# An antibody Fv against a Kocuria DUF1127 protein

The starting design is an antibody Fv that sits against the helices of a DUF1127 domain-containing protein from Kocuria. Every structure and binding effect here comes from a model, and none is an experimental finding.

Target sequence: MTDPAGGSLAVPERPAGADPTVLVPDDPFPDDLMELPLLALQVLHSRLCRQLEREHRTPGGPHPLTRDRLQDVGVELDSRLIA

Starting design: VH: EVQLLESGGGLVQPGGSLRLSCAASGFTFSKSVMSWVRQAPGKGLEWVSAINSNGDRTYYADSVKGRFTISRDNSKNTLYLQMNSLRAEDTAVYYCAKKDPFLLYLEFWGQGTLVTVSS VL: DIVMTQSPDSLAVSLGERATINCKSSQSLNESEDLPDRLAWYQQKPGQPPKLLIYWASYRASGVPDRFSGSGSGTDFTLTISSLQAEDVAVYYCQQFFLSPYTFGQGTKVEIK

The predicted pose of the binder on its target:
């Protein structure tokens, strides 16, 4: 299998039929949550919550990346929603 | 196990002051959002004040803004509510509550401390 | 502020029968129809602090009996107690955590008929 150098590696494409209501570990995640509008943060948080619930139901349990992303988004949401 | 222990309630005259404390244990206090929720006798619940984990963001209900100050001391695992210029309508049980860090609902509540503002 | 309105204010139900409590929000508690609703249900027994029953509209908190269930979406939510037990006598509150300030419904008192 050849992997052409210089392909579309900057932003991975989602597979056809991917569930837009979740955020799987392979999905891209923003580098700086502080740059996002509140609505975007809430959507990310909602997708991560749905994904965590799915992962609790699967063999092997929750993926560490899903938990870590949830914590980071939650902290940023709390910083904005309290103020 | 998570424990939240409120103290500092009591009887105070209108215009007076009280300082409530909430001693926390069984979780990482310095990473948790904390709230005060009050309940007047025979009434429902009101989210009165909240403070984020490092203390740089706070919320106050309009009914207490300018009179109450929330603070925290992460080295002592303690949440505070300084209540000044107290009024009869501030009479309530005051609960300390911990927010779930992932799912963001109010996860654990203390037993509450009663504040009575009366002549 | 998001106004949370419960109905009825009080409810008397025979032991073993179904109790249904409604909660309506003044605006949607989700970002889109496909995403979960930021609504919680709390139980408060006399002389006790509130206790979480349901989060995200329909997820049962740990240790909560199966007879408690939450449903609904958008602006209309329901807490159901499928077979009322004596220990379920309490006031029940819905609460939104979609936008600050977080707000509670006025409460629904559940009693044995």
């Amino acid at each position: 299998m050849t992997d052409p150098a210089g392909g579309s590696l900057a932003v991975p494409e989602r597979p056809a039929g991917a569930d837009p209501t979740v955020l799987v570990p392979d999905d891209p995640f923003p580098d700086d949550l502080m740059e996002l509008p509140l609505l975007a943060l809430q959507v990310l948080h909602s997708r991560l919550c749905r994904q965590l619930e799915r992962e609790h139901r699967t063999p092997g349990g929750p993926h560490p990346l899903t938990r870590d992303r949830l914590q980071d988004v939650g902290v940023e949401l709390d910083s904005r929603l309290i103020a | 196990e998570v424990q939240l222990l409120e103290s500092g309630g009591g009887l105070v005259q209108p215009g007076g002051s009280l300082r409530l404390s909430c001693a926390a244990s069984g979780f990482t206090f310095s990473k948790s959002v904390m709230s005060w929720v009050r309940q007047a006798p025979g009434k429902g619940l009101e989210w009165v004040s909240a403070i984020n984990s490092n203390g740089d963001r706070t919320y106050y209900a309009d009914s207490v803004k300018g009179r109450f100050t929330i603070s925290r001391d992460n080295s002592k695992n303690t949440l505070y509510l300084q209540m000044n210029s107290l009024r009869a309508e501030d009479t309530a049980v005051y609960y300390c509550a911990k927010k779930d860090p992932f799912l963001l609902y109010l996860e654990f509540w203390g037993q509450g401390t009663l504040v009575t503002v009366s002549s | 502020d998001i106004v949370m309105t419960q109905s009825p204010d009080s409810l008397a139900v025979s032991l073993g029968e179904r109790a249904t409590i409604n909660c309506k929000s003044s605006q949607s508690l989700n970002e889109s129809e496909d995403l979960p609703d930021r609504l919680a249900w709390y139980q408060q027994k006399p002389g006790q602090p509130p206790k979480l029953l349901i989060y995200w509209a329909s997820y049962r908190a740990s240790g909560v009996p199966d007879r408690f269930s939450g449903s609904g979406s958008g602006t209309d939510f329901t807490l159901t107690i499928s077979s009322l037990q004596a220990e379920d006598v309490a006031v029940y509150y819905c609460q939104q955590f979609f936008l600050s300030p977080y707000t509670f419904g006025q409460g629904t008192k559940v009693e044995i008929k």

H: and L: mark the binder's heavy and light chains, each numbered sequentially, and unprefixed residues belong to the target. CDR-H3 reaches His45, Cys49 and Leu70, with H:Lys99 forming a salt bridge to Asp78. CDR-L1 lies along the helix from Leu39 to Arg50. Each candidate is compared with the parent sequence, the best design so far.

## The loops around Ser46 and Asp78

Is H:Leu103→Tyr with L:Arg38→Tyr and L:Phe98→Leu a predicted gain, loss or neutral change?

Result: A large loss. In the parent, H:Leu103 rests on Cys49, L:Arg38 hydrogen-bonds to Gln42, His45 and Ser46, and L:Phe98 bonds to Gln42 through its backbone. The candidate cannot be placed reliably, so contacts cannot explain the drop.

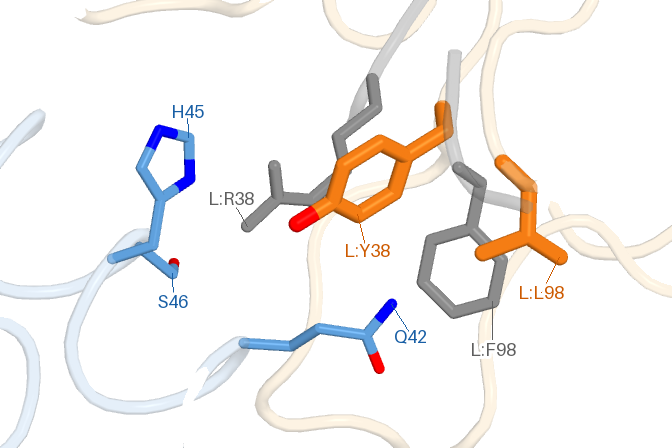
L:Arg38→Tyr and L:Phe98→Leu near Gln42, His45 and Ser46, with old side chains gray, new ones orange and target residues blue. Here and below, any dashes link polar atoms that lie close in one sampled model; the description keeps to bonds found in a majority of the models.

Would predicted binding be better or worse after H:Arg57→Lys, H:Lys99→Thr and L:Tyr102→Leu?

Result: Much worse, with no dependable pose. H:Arg57 only grazes Ser79 and L:Tyr102 has no steady contact, so the likeliest cause is neutral threonine giving up the salt bridge to Asp78.

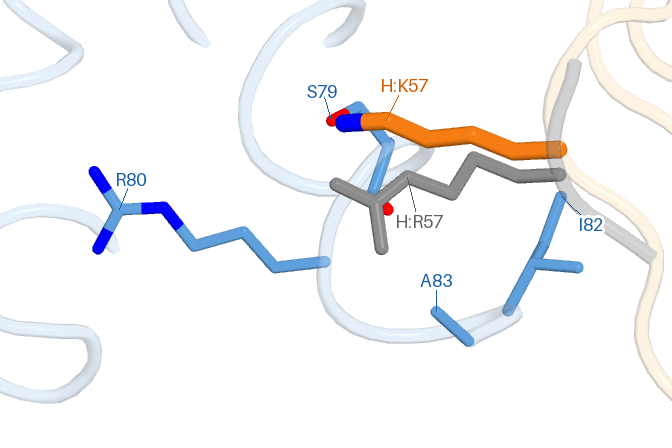
H:Arg57→Lys, laid onto the parent's pose, near Ser79, Arg80, Ile82 and Ala83.

Do H:Arg57→Ser, H:Leu103→Tyr and L:Pro36→Leu improve predicted binding?

Result: Yes, greatly, and this becomes the parent sequence. H:Tyr103 extends from Cys49 to Leu52 and Glu53, hydrogen-bonding to the latter. L:Leu36 adds packing on Arg50 and a backbone bond to Ser46, plausibly because it has the amide hydrogen that proline lacks. H:Ser57 only brushes the target's C-terminus, and L:Glu31 loses its bond to Ser46. No mutation can be credited alone.

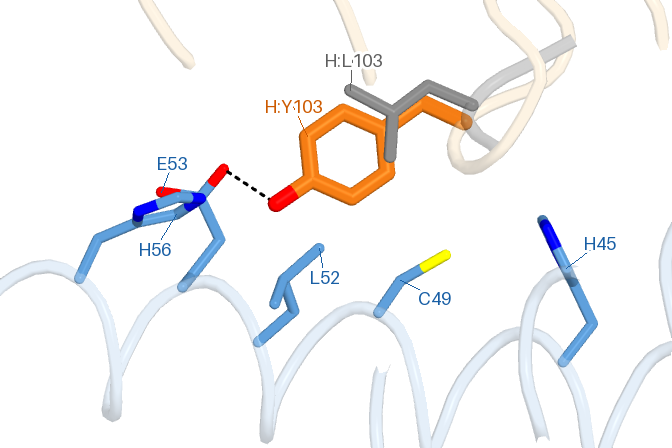
H:Leu103→Tyr among His45, Cys49, Leu52, Glu53 and His56.

Where does a candidate with H:Val33→His, H:Tyr103→Asn and L:Leu35→Thr stand in predicted binding?

Result: Far behind the parent, and without a trustworthy pose. The mutations put more polar groups where H:Val33 meets Asp78 and Ile82, H:Tyr103 covers Leu52, and L:Leu35 lies on Leu39 and Val43. Lost hydrophobic packing is a reasonable guess.

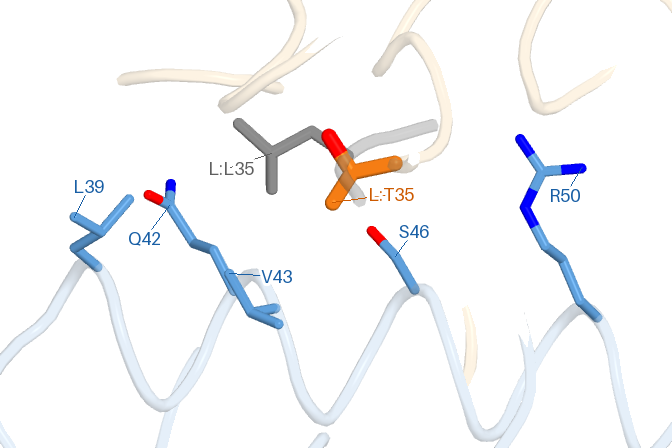
L:Leu35→Thr near Leu39, Gln42, Val43, Ser46 and Arg50.

## CDR-H3 and the surface from Cys49 to Gln71

Imagine the parent with H:Asn52→Asp, H:Phe102→Ile and L:Leu99→Val. How would its predicted affinity compare?

Result: Lower. H:Phe102 spans Leu52, Arg67, Leu70 and Gln71, whereas isoleucine keeps only Leu70 and the backbone bond to His45. The other two positions hardly touch the target, so that lost reach probably matters most.

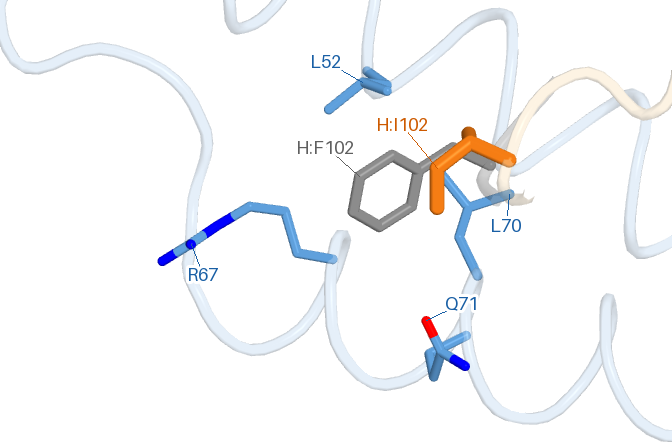
H:Phe102→Ile beside Leu52, Arg67, Leu70 and Gln71.

Is H:Tyr59→Arg with H:Phe102→Leu and L:Tyr102→Leu a computed gain, loss or neutral change?

Result: About neutral, so the parent stays. H:Leu102 holds His45, Leu70 and Gln71 but misses Leu52 and Arg67. H:Arg59 trades packing on Ile82 for a bond to the Arg80 backbone, while L:Leu102 and H:Lys99 pick up Ala83. These additions may offset the missing ring.

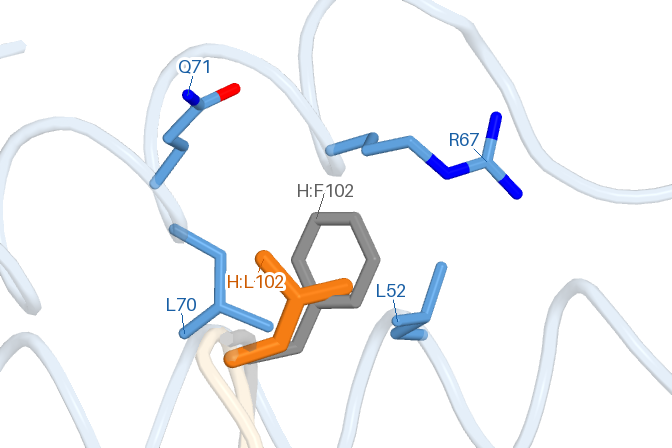
H:Phe102→Leu beside Leu52, Arg67, Leu70 and Gln71.

Is binding expected to be better or worse after H:Pro101→Ile, L:Leu35→Asn and L:Trp56→Gln?

Result: Worse. L:Asn35 gains hydrogen bonds to Ser46 and the Val43 backbone but leaves Leu39. L:Gln56 gives up tryptophan's packing on Cys49 and Glu53, and H:101 stays marginal. The new bonds apparently do not repay the lost packing.

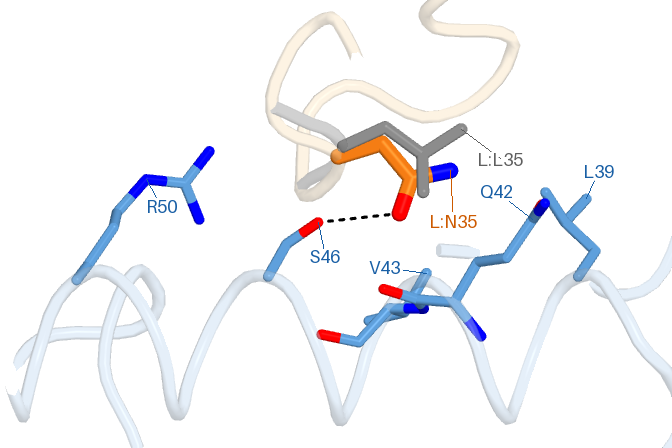
L:Leu35→Asn near Leu39, Gln42, Val43, Ser46 and Arg50.

Do H:Tyr59→Ile, H:Tyr103→Arg and L:Trp56→Ile strengthen modelled binding?

Result: No, it is much weaker. H:Ile59 still meets Ile82, but H:Arg103 loses tyrosine's packing and forms no salt bridge with Glu53. L:Ile56 keeps Cys49 and also loses Glu53. This patch seems to favor broad rings.

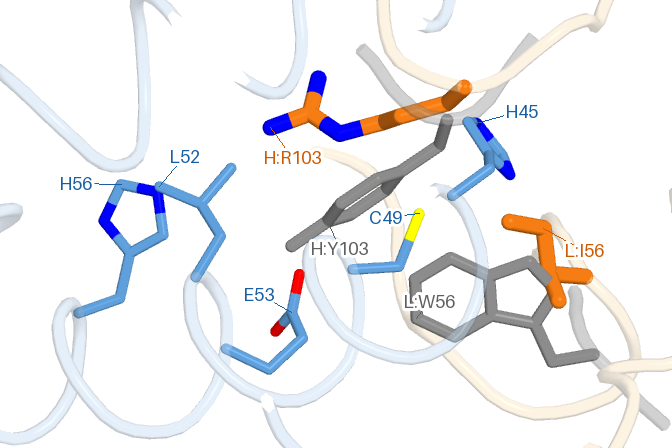
H:Tyr103→Arg and L:Trp56→Ile near His45, Cys49, Leu52, Glu53 and His56.

Where do the predictions place H:Thr58→Leu with H:Phe102→Gly and L:Tyr55→Asn?

Result: Far behind the parent, with the pose unresolved. H:Thr58 is peripheral, but glycine removes the ring lying on Leu70, and asparagine may be too short to keep framework residue L:Tyr55's bond to Glu53.

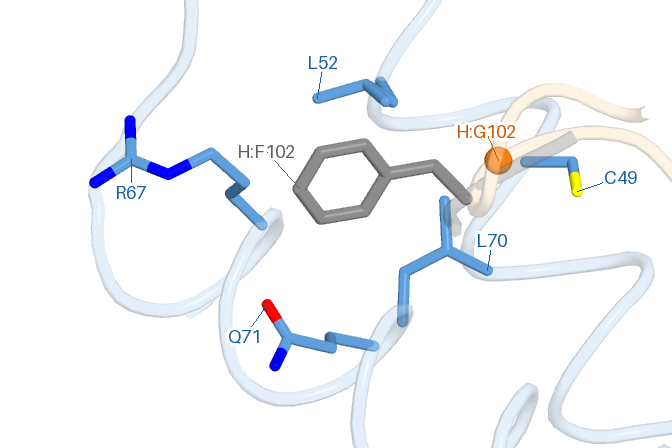
H:Phe102→Gly near Cys49, Leu52, Arg67, Leu70 and Gln71.

Suppose the parent carries H:Tyr59→Asn, H:Phe102→Leu and H:Tyr103→Thr. How does computed affinity compare?

Result: Much lower. H:Leu102 makes the same contacts as in the earlier neutral candidate, which points toward the other mutations. H:Thr103 abandons Cys49, Leu52 and Glu53, and H:Asn59 leaves Ile82.

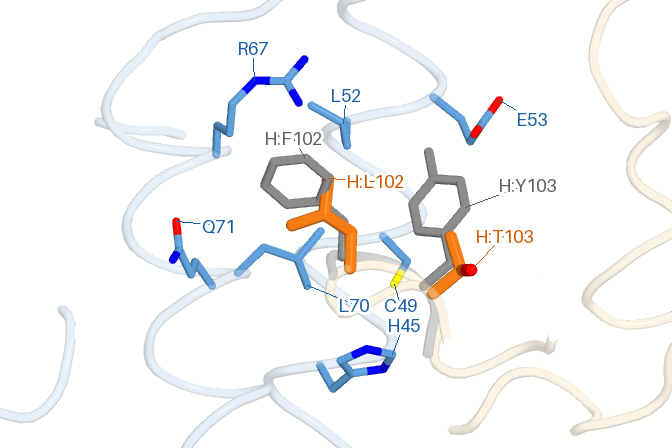
H:Phe102→Leu and H:Tyr103→Thr with His45, Cys49, Leu52, Glu53 and Leu70.

## CDR-L1 and the C-terminal helix

Is H:Tyr103→Met with L:Leu35→Glu and L:Arg38→Leu a predicted gain, loss or neutral change?

Result: A large loss, and no clear pose emerges. Methionine lacks the hydroxyl for Glu53, glutamate brings charge toward Leu39 and Val43, and leucine cannot make arginine's side-chain hydrogen bonds. Any of these could contribute.

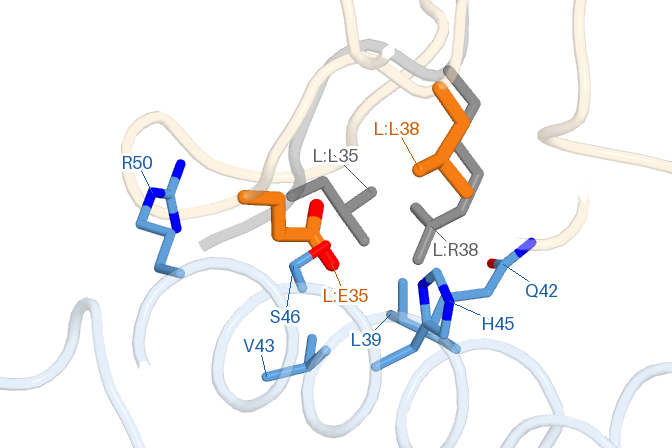
L:Leu35→Glu and L:Arg38→Leu along Leu39, Gln42, Val43, His45 and Ser46.

Would modelled binding be better or worse after H:Ser57→Ile, H:Pro101→Arg and L:Arg38→Tyr?

Result: Better, and all three enter the parent sequence. H:Ile57 packs against Ser79, Ile82 and Ala83, which serine only skimmed. H:Arg101 adds a hydrogen bond to Gln71. L:Tyr38 preserves the bonds to Gln42, His45 and Ser46 and packs on His45. That tyrosine also appeared in the first candidate, so its effect cannot be judged apart from its companions.

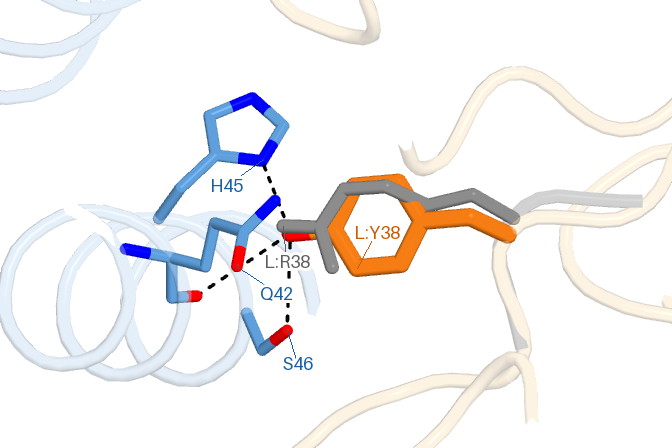
L:Arg38→Tyr beside Gln42, His45 and Ser46.

Do H:Phe102→Asn, H:Leu104→Glu and L:Ser100→Gly raise predicted affinity?

Result: No, it falls. H:Asn102 retains only Leu70 and the backbone bond to His45. H:Glu104 replaces packing on His45 and Leu77 with a negative charge near Asp78, probably a repulsive one. L:Gly100 loses serine's bond to the Leu81 backbone.

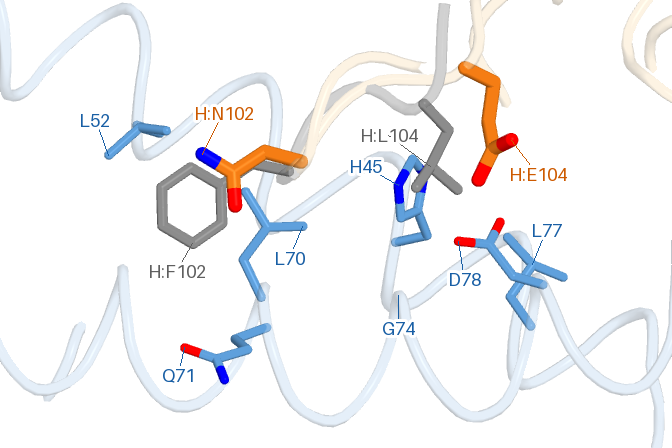
H:Phe102→Asn and H:Leu104→Glu near His45, Leu70, Leu77 and Asp78.

Where does H:Lys99→Arg with L:Ser32→Met and L:Leu36→Pro stand in computed binding?

Result: Far behind the parent. H:Arg99 keeps the Asp78 salt bridge and L:Met32 gains packing on Val43. Proline, however, loses the backbone bond to Ser46, and neighboring L:Leu35 loses its own to Arg50, suggesting that the loop fits less well.

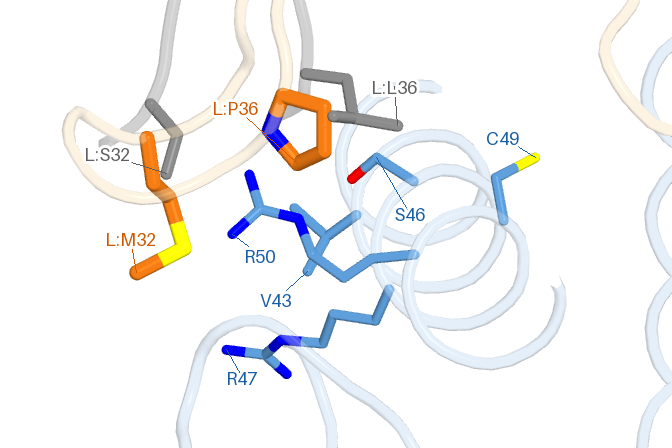
L:Leu36→Pro and L:Ser32→Met near Val43, Ser46, Arg47 and Arg50.

Imagine the parent with L:Asp34→Gly, L:Tyr38→Ala and L:Ser100→Arg. How would its expected affinity compare?

Result: Much lower. L:Gly34 keeps a backbone bond to Arg50 but loses Val43 and the salt bridge to Arg47. L:Ala38 makes no steady contact, and L:Arg100 packs on Leu81 without serine's hydrogen bond. The combined loss of polar contacts is the likely cause.

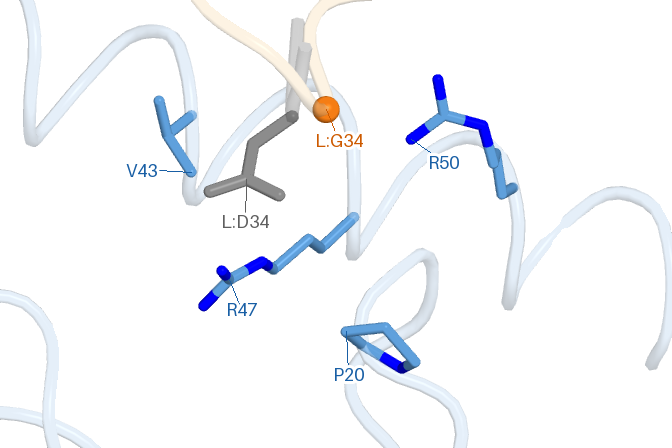
L:Asp34→Gly near Pro20, Val43, Arg47 and Arg50.

## What this target wants

The best design carries H:Arg57→Ile, H:Pro101→Arg, H:Leu103→Tyr, L:Pro36→Leu and L:Arg38→Tyr. It is predicted to bind far better than the start, with moderate confidence in its interface.

Final design: VH: EVQLLESGGGLVQPGGSLRLSCAASGFTFSKSVMSWVRQAPGKGLEWVSAINSNGDITYYADSVKGRFTISRDNSKNTLYLQMNSLRAEDTAVYYCAKKDRFYLYLEFWGQGTLVTVSS VL: DIVMTQSPDSLAVSLGERATINCKSSQSLNESEDLLDYLAWYQQKPGQPPKLLIYWASYRASGVPDRFSGSGSGTDFTLTISSLQAEDVAVYYCQQFFLSPYTFGQGTKVEIK

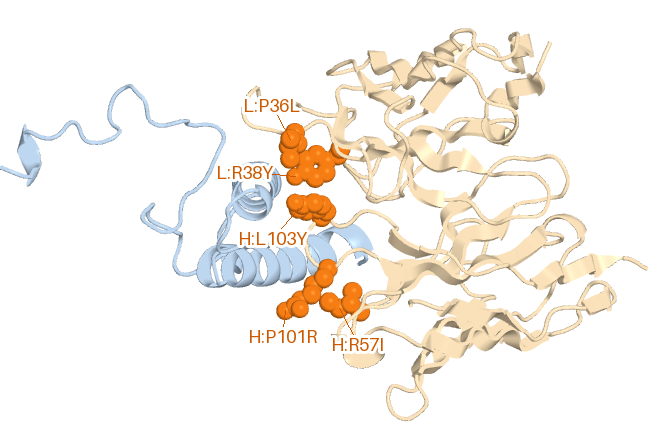
The final complex, with the target pale blue, the binder pale orange and side chains that differ from the start as orange spheres.

Because mutations came in groups, each preference is an inference. The predictions favor large hydrophobic side chains in CDR-H3: phenylalanine at H:102 over Leu70 (leucine can be tolerated), tyrosine at H:103 across Cys49, Leu52 and Glu53, and leucine at H:104. L:Trp56 adds cover on Cys49, and H:Ile57 suits the C-terminus.

In CDR-L1 they favor leucines at L:35 and L:36, and tyrosine or arginine at L:38 to hydrogen-bond with Gln42, His45 and Ser46. Other polar anchors pair H:Lys99 with Asp78, L:Asp34 with Arg47, and H:Arg101 with Gln71.

They disfavor proline at L:36, an acid at H:104, small or polar replacements at H:102 and L:35, and giving up the ring at H:103.